The target is a HAD family hydrolase from Enterobacteriaceae. Its site centres on a β-strand that a binder can pair with, flanked by further strands, loops and helices. The binder is a 72-residue minibinder. All structures and changes in binding described here come from calculation, and none has been measured.

Target sequence: MTNMIADEAVAKSSVLSVFDFDGTLTHHDSFIPFLRFAFGKRYFAGRLVRMALPTLHCVRRRLTRDELKEVLIRTFLTGVDERWLRQQAEAFCEKYWNKLMRPEGVMAVAAEVNSGAEVTICSASPALVLQPWADKLGIKLIGTQLEVKDGKLTGRITGHNCRCAQKVARLEKCMAT

Starting binder: MKDYLVIIYKGNKLDIIYFSIDDDDLYIYEYGSYDKDKIFGLKKIKSDPSDVTEEYKKYLKNIVKEWEKLKQ

In silico complex, binder last:
């Protein structure tokens, strides 16, 4: 019956099911497509070339995907209106749900919820961007928290995301101001 | 001291970790890492608690910490 855990142990513990988002629940990365959707292809391409390309050439072999997401957050989201970005996140989710979500991922989430486990997404992507997806799945979300001042994003992260603290320190040093 | 059963879905991999946290120390009772095999379901890759790195333990502690905040 119990594949790796005794029934008594399960009864005494909290059960938490954690899903990575990009490439696990989705067919591919969602964050870069979101930026192109929200800001348009020309603005995205221009900003990426001007601000991100030299960074990629210098450190691309040293940056993780999570660290790259943090660079993108600062590059594209600094100064952006929070309410507008939430609206873009909702529109993106509505438009791309069927194209991006893996049916087997949705089924796995539903199965975990039905088993009585507590279920969450854990992602390095901004929680603001992923919240509509978590809401539609009916689960919780652990994502990157973005600093907001006077209704606008500062480009800074207010809390640890779903990544190793070691990597956070390395990225801050690499992107020093 | 509280016991946690955490199931992590990442790509084609499924990790099942049964552990406790006591005063920021994480003790692993059981560990299984599995790759999804289209024919046979789950193929076990790793099962020894010693295969769990200190970096992974920090990740688990962070997940639990963030989850406890969300419940509140």
């Amino acid at each position: 019956m119990t594949n790796m855990i005794a029934d008594e142990a399960v009864a005494k513990s909290s059960v938490l099911s954690v899903f990575d988002f990009d490439g696990t629940l989705t067919h591919h990365d969602s964050f870069i497509p979101f930026l192109r959707f929200a800001f348009g292809k020309r603005y995205f391409a221009g900003r990426l070339v001007r601000m991100a390309l030299p960074t990629l050439h210098c450190v691309r072999r040293r940056l993780t995907r999570d660290e790259l997401k943090e660079v993108l957050i600062r590059t594209f989201l600094t100064g952006v209106d929070e309410r507008w970005l939430r609206q873009q996140a909702e529109a993106f989710c509505e438009k791309y749900w069927n194209k991006l979500m893996r049916p087997e991922g949705v089924m796995a989430v539903a199965a975990e919820v039905n088993s009585g486990a507590e279920v969450t997404i854990c992602s390095a992507s901004p929680a603001l961007v992923l919240q509509p997806w978590a809401d539609k799945l009916g689960i919780k979300l652990i994502g990157t928290q973005l600093e907001v001042k006077d209704g606008k994003l500062t480009g800074r992260i207010t809390g640890h995301n779903c990544r190793c603290a070691q990597k956070v320190a390395r990225l801050e040093k690499c992107m020093a101001t | 001291m509280k016991d946690y059963l955490v199931i992590i879905y990442k790509g084609n991999k499924l990790d099942i970790i049964y552990f406790s946290i006591d005063d920021d120390d994480l003790y692993i009772y059981e560990y299984g890492s599995y790759d999804k095999d289209k024919i046979f379901g789950l193929k076990k890759i790793k099962s020894d608690p010693s295969d769990v790195t200190e970096e992974y333990k920090k990740y688990l502690k962070n997940i639990v910490k963030e989850w406890e905040k969300l419940k509140q």

At the start, the binder's first strand forms backbone hydrogen bonds with target S14, L16, V18 and D20. Its helix lays I63, E66, W67 and L70 across the neighbouring target strands. Each variant is built on the baseline, the best design up to that point, and compared with it. All edits are in the binder.

## Variant 1: E55D

E55D is predicted to leave binding unchanged. The helix glutamate only grazes target C164 and Q166, while the shorter aspartate settles against Q166. The charge is the same, and the closer contact brings no evident benefit. The baseline keeps E55.

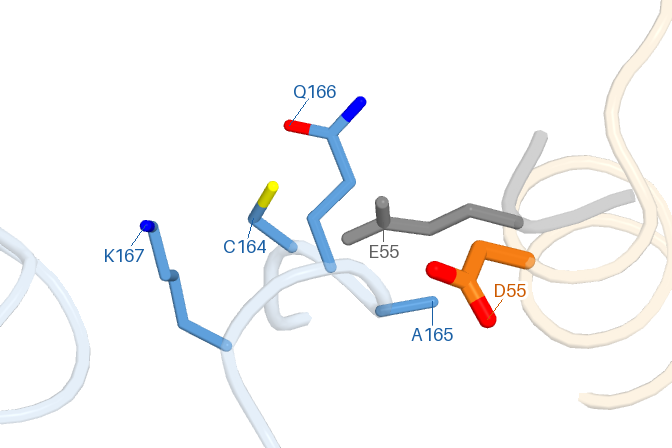
E55D beside target C164, A165, Q166 and K167, with the old side chain gray, the new one orange and target residues blue. These views use one predicted model apiece and draw its polar contacts as dashes; the discussion ignores those that don't recur across predictions.

## Variant 2: K10R

The calculation is indifferent to K10R. Lysine, at the end of the first strand, rests against target D20, whereas arginine only brushes D20 and T24. Elsewhere, binder I7 gains contact with target S17, and binder E66 with target N161. Either positive side chain seems acceptable, and K10 stays.

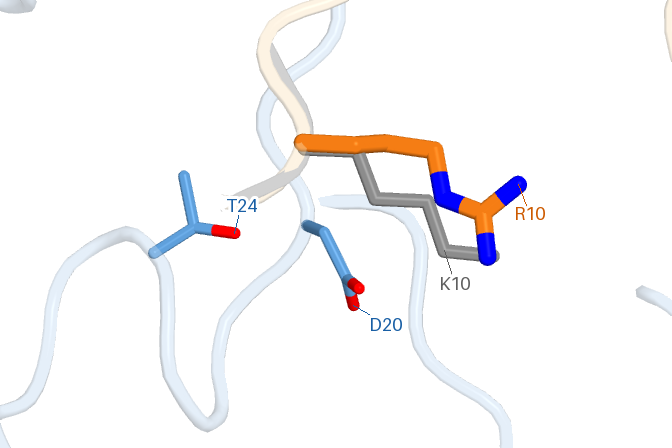
K10R with target D20 and T24.

## Variant 3: Y4Q/E30I/I63F

Y4Q/E30I/I63F is predicted to weaken binding severely and is discarded. In the baseline, first-strand Y4 lies against target S14, third-strand E30 grazes target M4, and helix I63 sits on target V18 and C122. The variant cannot be placed reliably, so its contacts are unknown. Phenylalanine may be too bulky between helix and sheet, but the other edits could also be responsible.

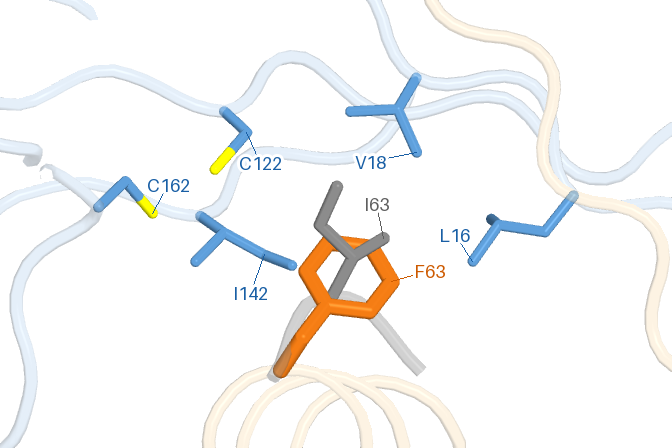
I63F with target L16, V18, C122, I142 and C162.

## Variant 4: L5A/E55K/L70V

L5A/E55K/L70V is predicted to be harmless, though not an improvement, and is not kept. Alanine in the first strand retains contact with target V15 and backbone pairing with L16, but loses target I5 and V10. Backbone bonds to target S14 also disappear. In the helix, K55 finds no steady partner, and V70 only skims target K140, which leucine rested on. These outer contacts appear dispensable.

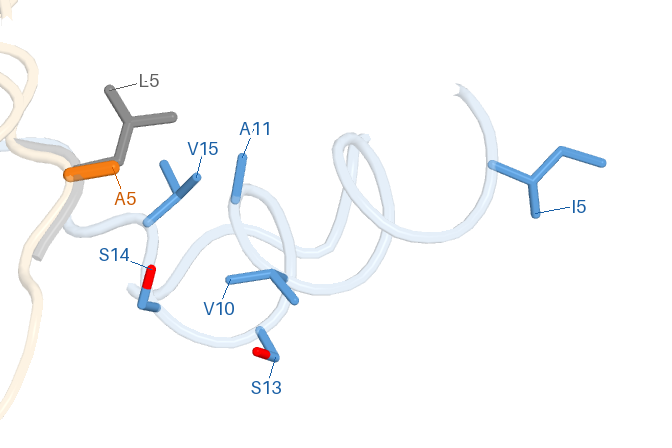
L5A with target I5, V10, A11, S13, S14 and V15.

## Variant 5: Y59Q

Y59Q makes no appreciable difference to predicted binding. The helix tyrosine lightly touches target C122 and C162, and glutamine reaches only C162. The ring probably contributes little in this pose. Y59 remains.

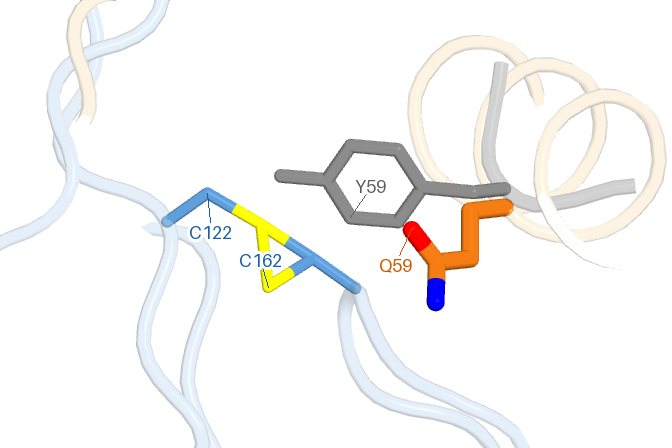
Y59Q with target C122 and C162.

## Variant 6: Y18V

With Y18V, the complex is predicted to be about as stable as before. The second-strand tyrosine covers target I5 and A9, while valine makes no lasting contact. Backbone bonds to target S14 are lost too, but binder V6 and I7 gain contacts along target V15, L16 and S17, which may compensate. The edit is not adopted.

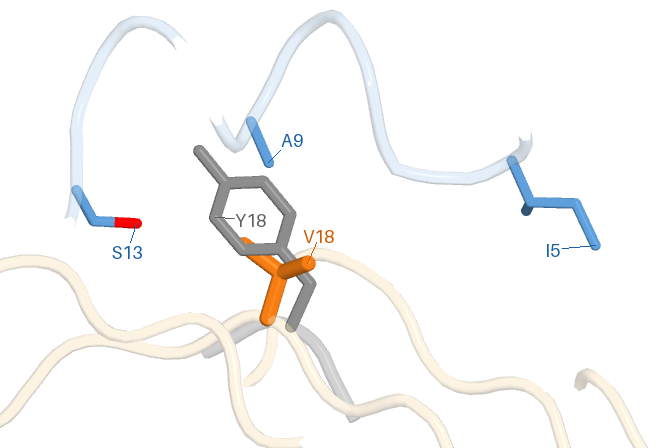
Y18V with target I5, A9 and S13.

## Variant 7: I8L

I8L is neither favored nor disfavored by the calculation. Leucine in the first strand fits more closely against target V18 than isoleucine does, and binder I7 picks up target S17. A snugger hydrophobic contact here is apparently not enough to matter, so the baseline stands.

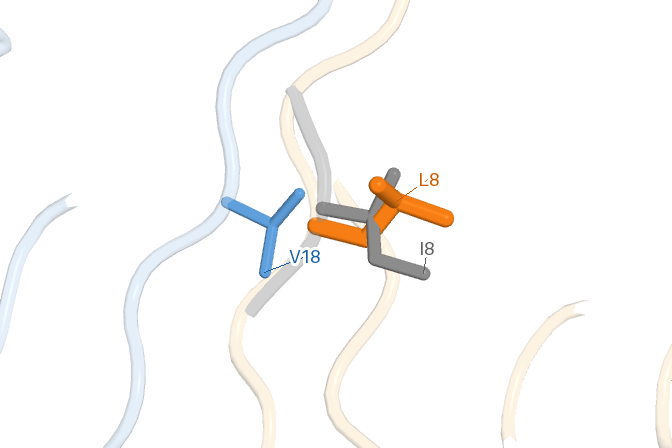
I8L with target V18.

## Variant 8: I16V/E30Y/Y31K

I16V/E30Y/Y31K is predicted to bind worse and is dropped. Shortening second-strand I16 removes its contacts with target M4 and I5. On the third strand, Y30 loses the glutamate's faint contact with M4, and position 31 has no steady target partner in either form. Lost hydrophobic packing could contribute, as could a disturbed binder sheet, but the edits cannot be separated.

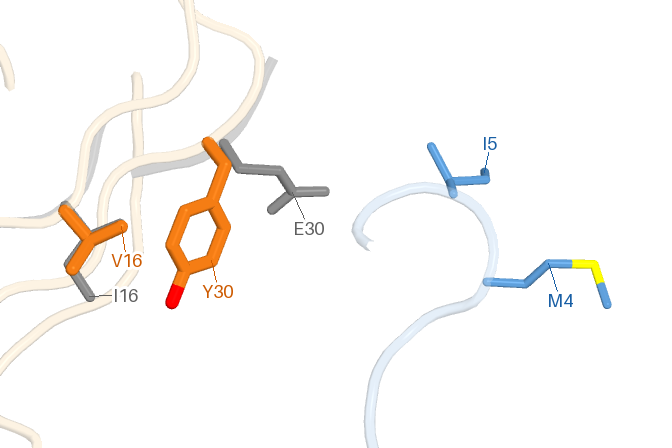
I16V and E30Y with target M4 and I5.

## Variant 9: I16K/I63P/K71H

I16K/I63P/K71H is predicted to destabilize the complex greatly and is set aside. No dependable pose emerges. Lysine puts a charge where I16 met target M4 and I5, and histidine replaces a helix lysine that just reached target E118. Proline, which lacks a backbone NH, may distort the helix where I63 met target V18 and C122. Both severe predicted losses so far involve position 63, though neither isolates it.

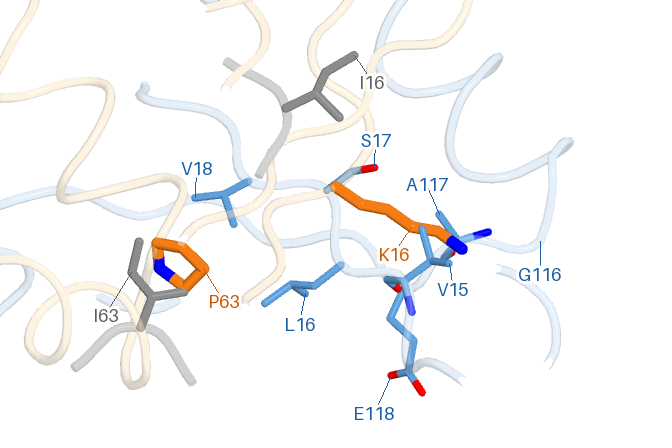
I16K and I63P, laid onto the earlier design's pose, with target V15, L16, S17, V18, G116, A117 and E118.

## Variant 10: I7K

I7K is predicted to strengthen binding and becomes the baseline. Isoleucine, in the middle of the first strand, pairs through its backbone with target L16 and V18. Lysine preserves those bonds and adds a salt bridge to target E112, while binder E30 gains contact with target I5. The likely explanation is that a long, positive side chain can reach an acid that isoleucine leaves unused.

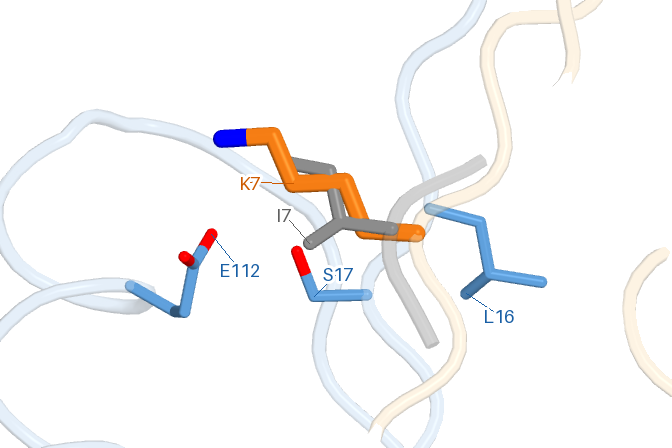
I7K with target L16, S17 and E112.

## Variant 11: D3E

D3E is predicted to be harmless. Near the start of the first strand, both acids touch target S13 and share backbone bonding with S14. The extra methylene adds no new interaction, and D3 stays.

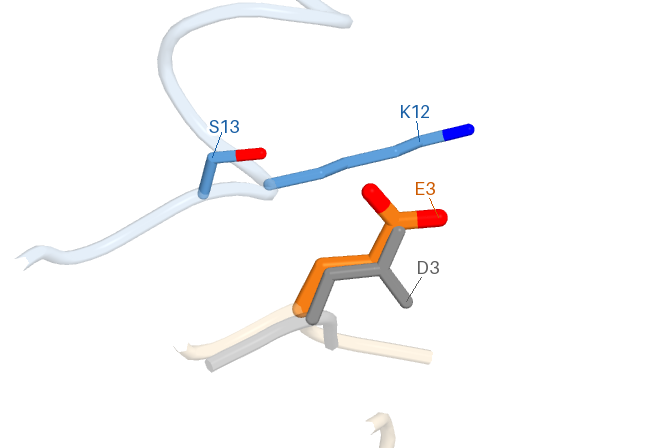
D3E with target K12 and S13.

## Variant 12: K7Q/N62V/L70F

K7Q/N62V/L70F is predicted to bind about as well as the baseline. Glutamine keeps the strand pairing and trades the salt bridge for hydrogen bonds to target S17 and E112. In the helix, V62 gives up a hydrogen bond to the backbone of target N161, and F70 covers target K140 and I142 as leucine does. A neutral donor may therefore serve at position 7, although the accompanying edits could mask a cost. None is carried forward.

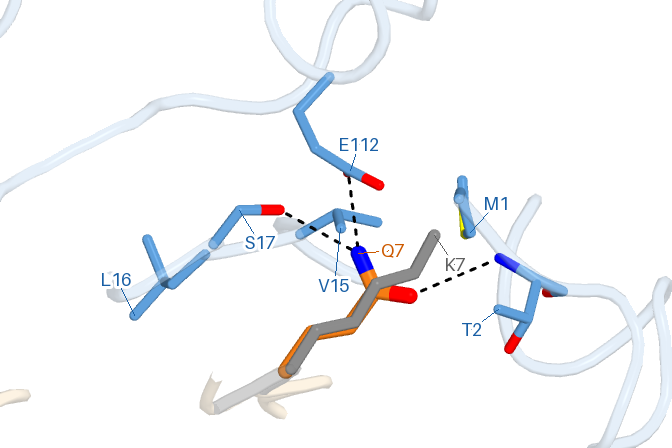
K7Q with target M1, T2, V15, L16, S17 and E112.

## Variant 13: I63V

Predicted binding holds steady with I63V. Firm contact with target V18 and C122 gives way to light touches on L16, V18, C122 and I142, and binder Y59 loses target C162. This helix position evidently tolerates a slightly smaller aliphatic residue. The baseline retains I63.

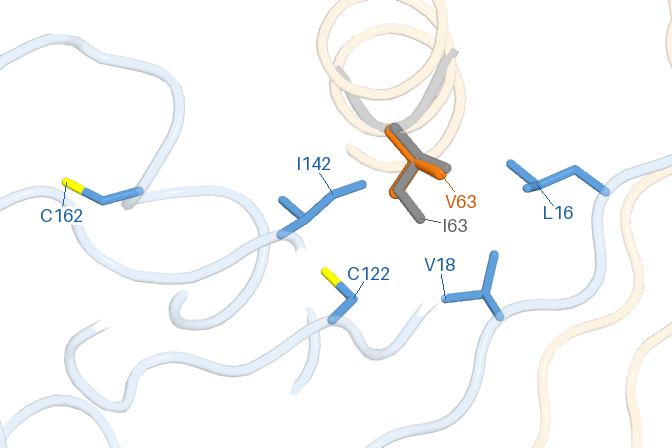
I63V with target L16, V18, C122, I142 and C162.

## Variant 14: I39N

I39N has no clear effect on predicted binding and is not kept. Neither residue at this loop position contacts the target consistently, which fits the outcome. Binder Y59 again loses target C162 without apparent cost.

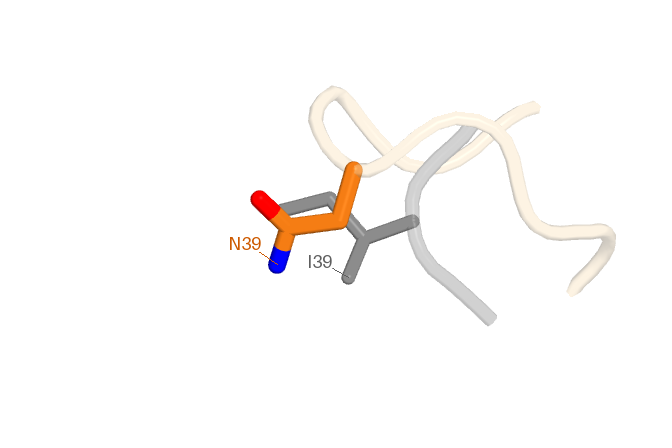
I39N, with no target residue close enough to be drawn.

## Variant 15: I8W/Y9K/W67V

I8W/Y9K/W67V is disfavored by the calculation, and the baseline stands. On the first strand, W8 lies against target V18 and hydrogen-bonds to D20. K9 keeps the tyrosine's backbone pairing and its contact with target F19, while forming a salt bridge to E112 and a hydrogen bond to S17. In the helix, however, W67 covered target S14, L16 and E118, whereas valine makes only glancing contacts. Losing the large ring may outweigh the new polar bonds, though no edit is tested alone.

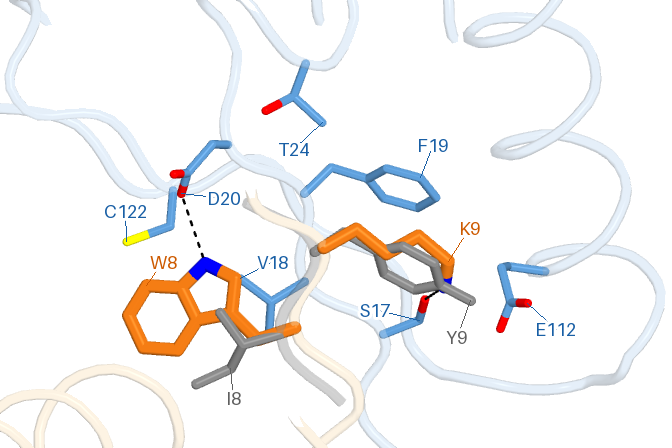
Y9K and I8W with target S17, V18, F19, D20, T24, E112 and C122.

## Variant 16: L5N/I8V/I63V

L5N/I8V/I63V is predicted to stabilize the complex and becomes the baseline. N5 keeps target V15 and the backbone bond to L16, but releases V10 and S14. V8 grazes target V18 as isoleucine did, and V63 rests on V18 without C122. The pose shifts: binder K7 now lies against target V15 and E112, and binder W67 hydrogen-bonds to target E118. Smaller side chains may let the binder reseat. I63V alone was neutral in the calculation, and the gain cannot be assigned to one edit.

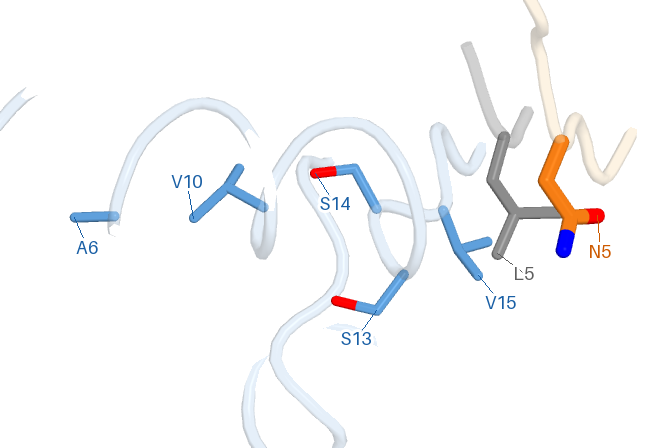
L5N with target A6, V10, S13, S14 and V15.

## What the predictions favor

The best design overall is variant 16, which carries L5N/I7K/I8V/I63V and is predicted to bind better than the start, with a confidently modelled interface.

Final binder: MKDYNVKVYKGNKLDIIYFSIDDDDLYIYEYGSYDKDKIFGLKKIKSDPSDVTEEYKKYLKNVVKEWEKLKQ

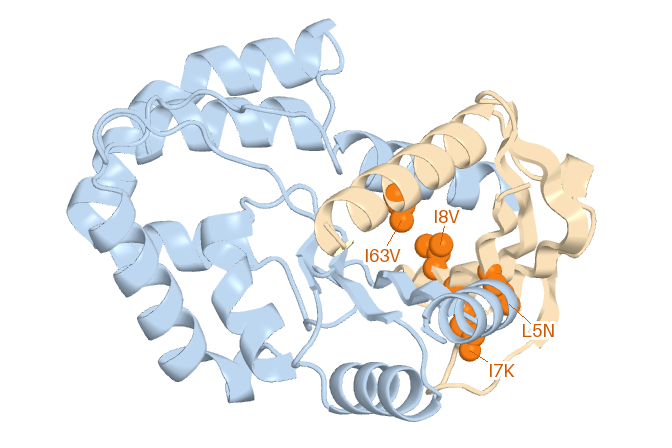
The whole final complex, with the target pale blue, the binder pale orange and side chains that differ from the start as orange spheres.

The predictions favor a binder strand paired with target L16, V18 and D20 through positions 5, 7 and 9. Position 7 suits a long polar side chain that reaches target E112: lysine has the clearest support, and glutamine may substitute. Binder Y9 also bonds to E112 and covers target F19. Positions 5 and 8 can be small, and contacts around target S14 appear expendable.

On the helix, the favored arrangement is valine or isoleucine at 63 over target V18, with tryptophan at 67 across target L16, E118, T120 and K140. Binder E66 and L70 cover target I142. In the final pose, binder K46, E55 and Y59 also reach the target helix spanning A165 to A176, while binder D15 sits near the like-charged target E172, a possible repulsion left untested.

The predictions caution against phenylalanine or proline at 63, shrinking W67, and replacing I16, although each warning rests on variants with several edits.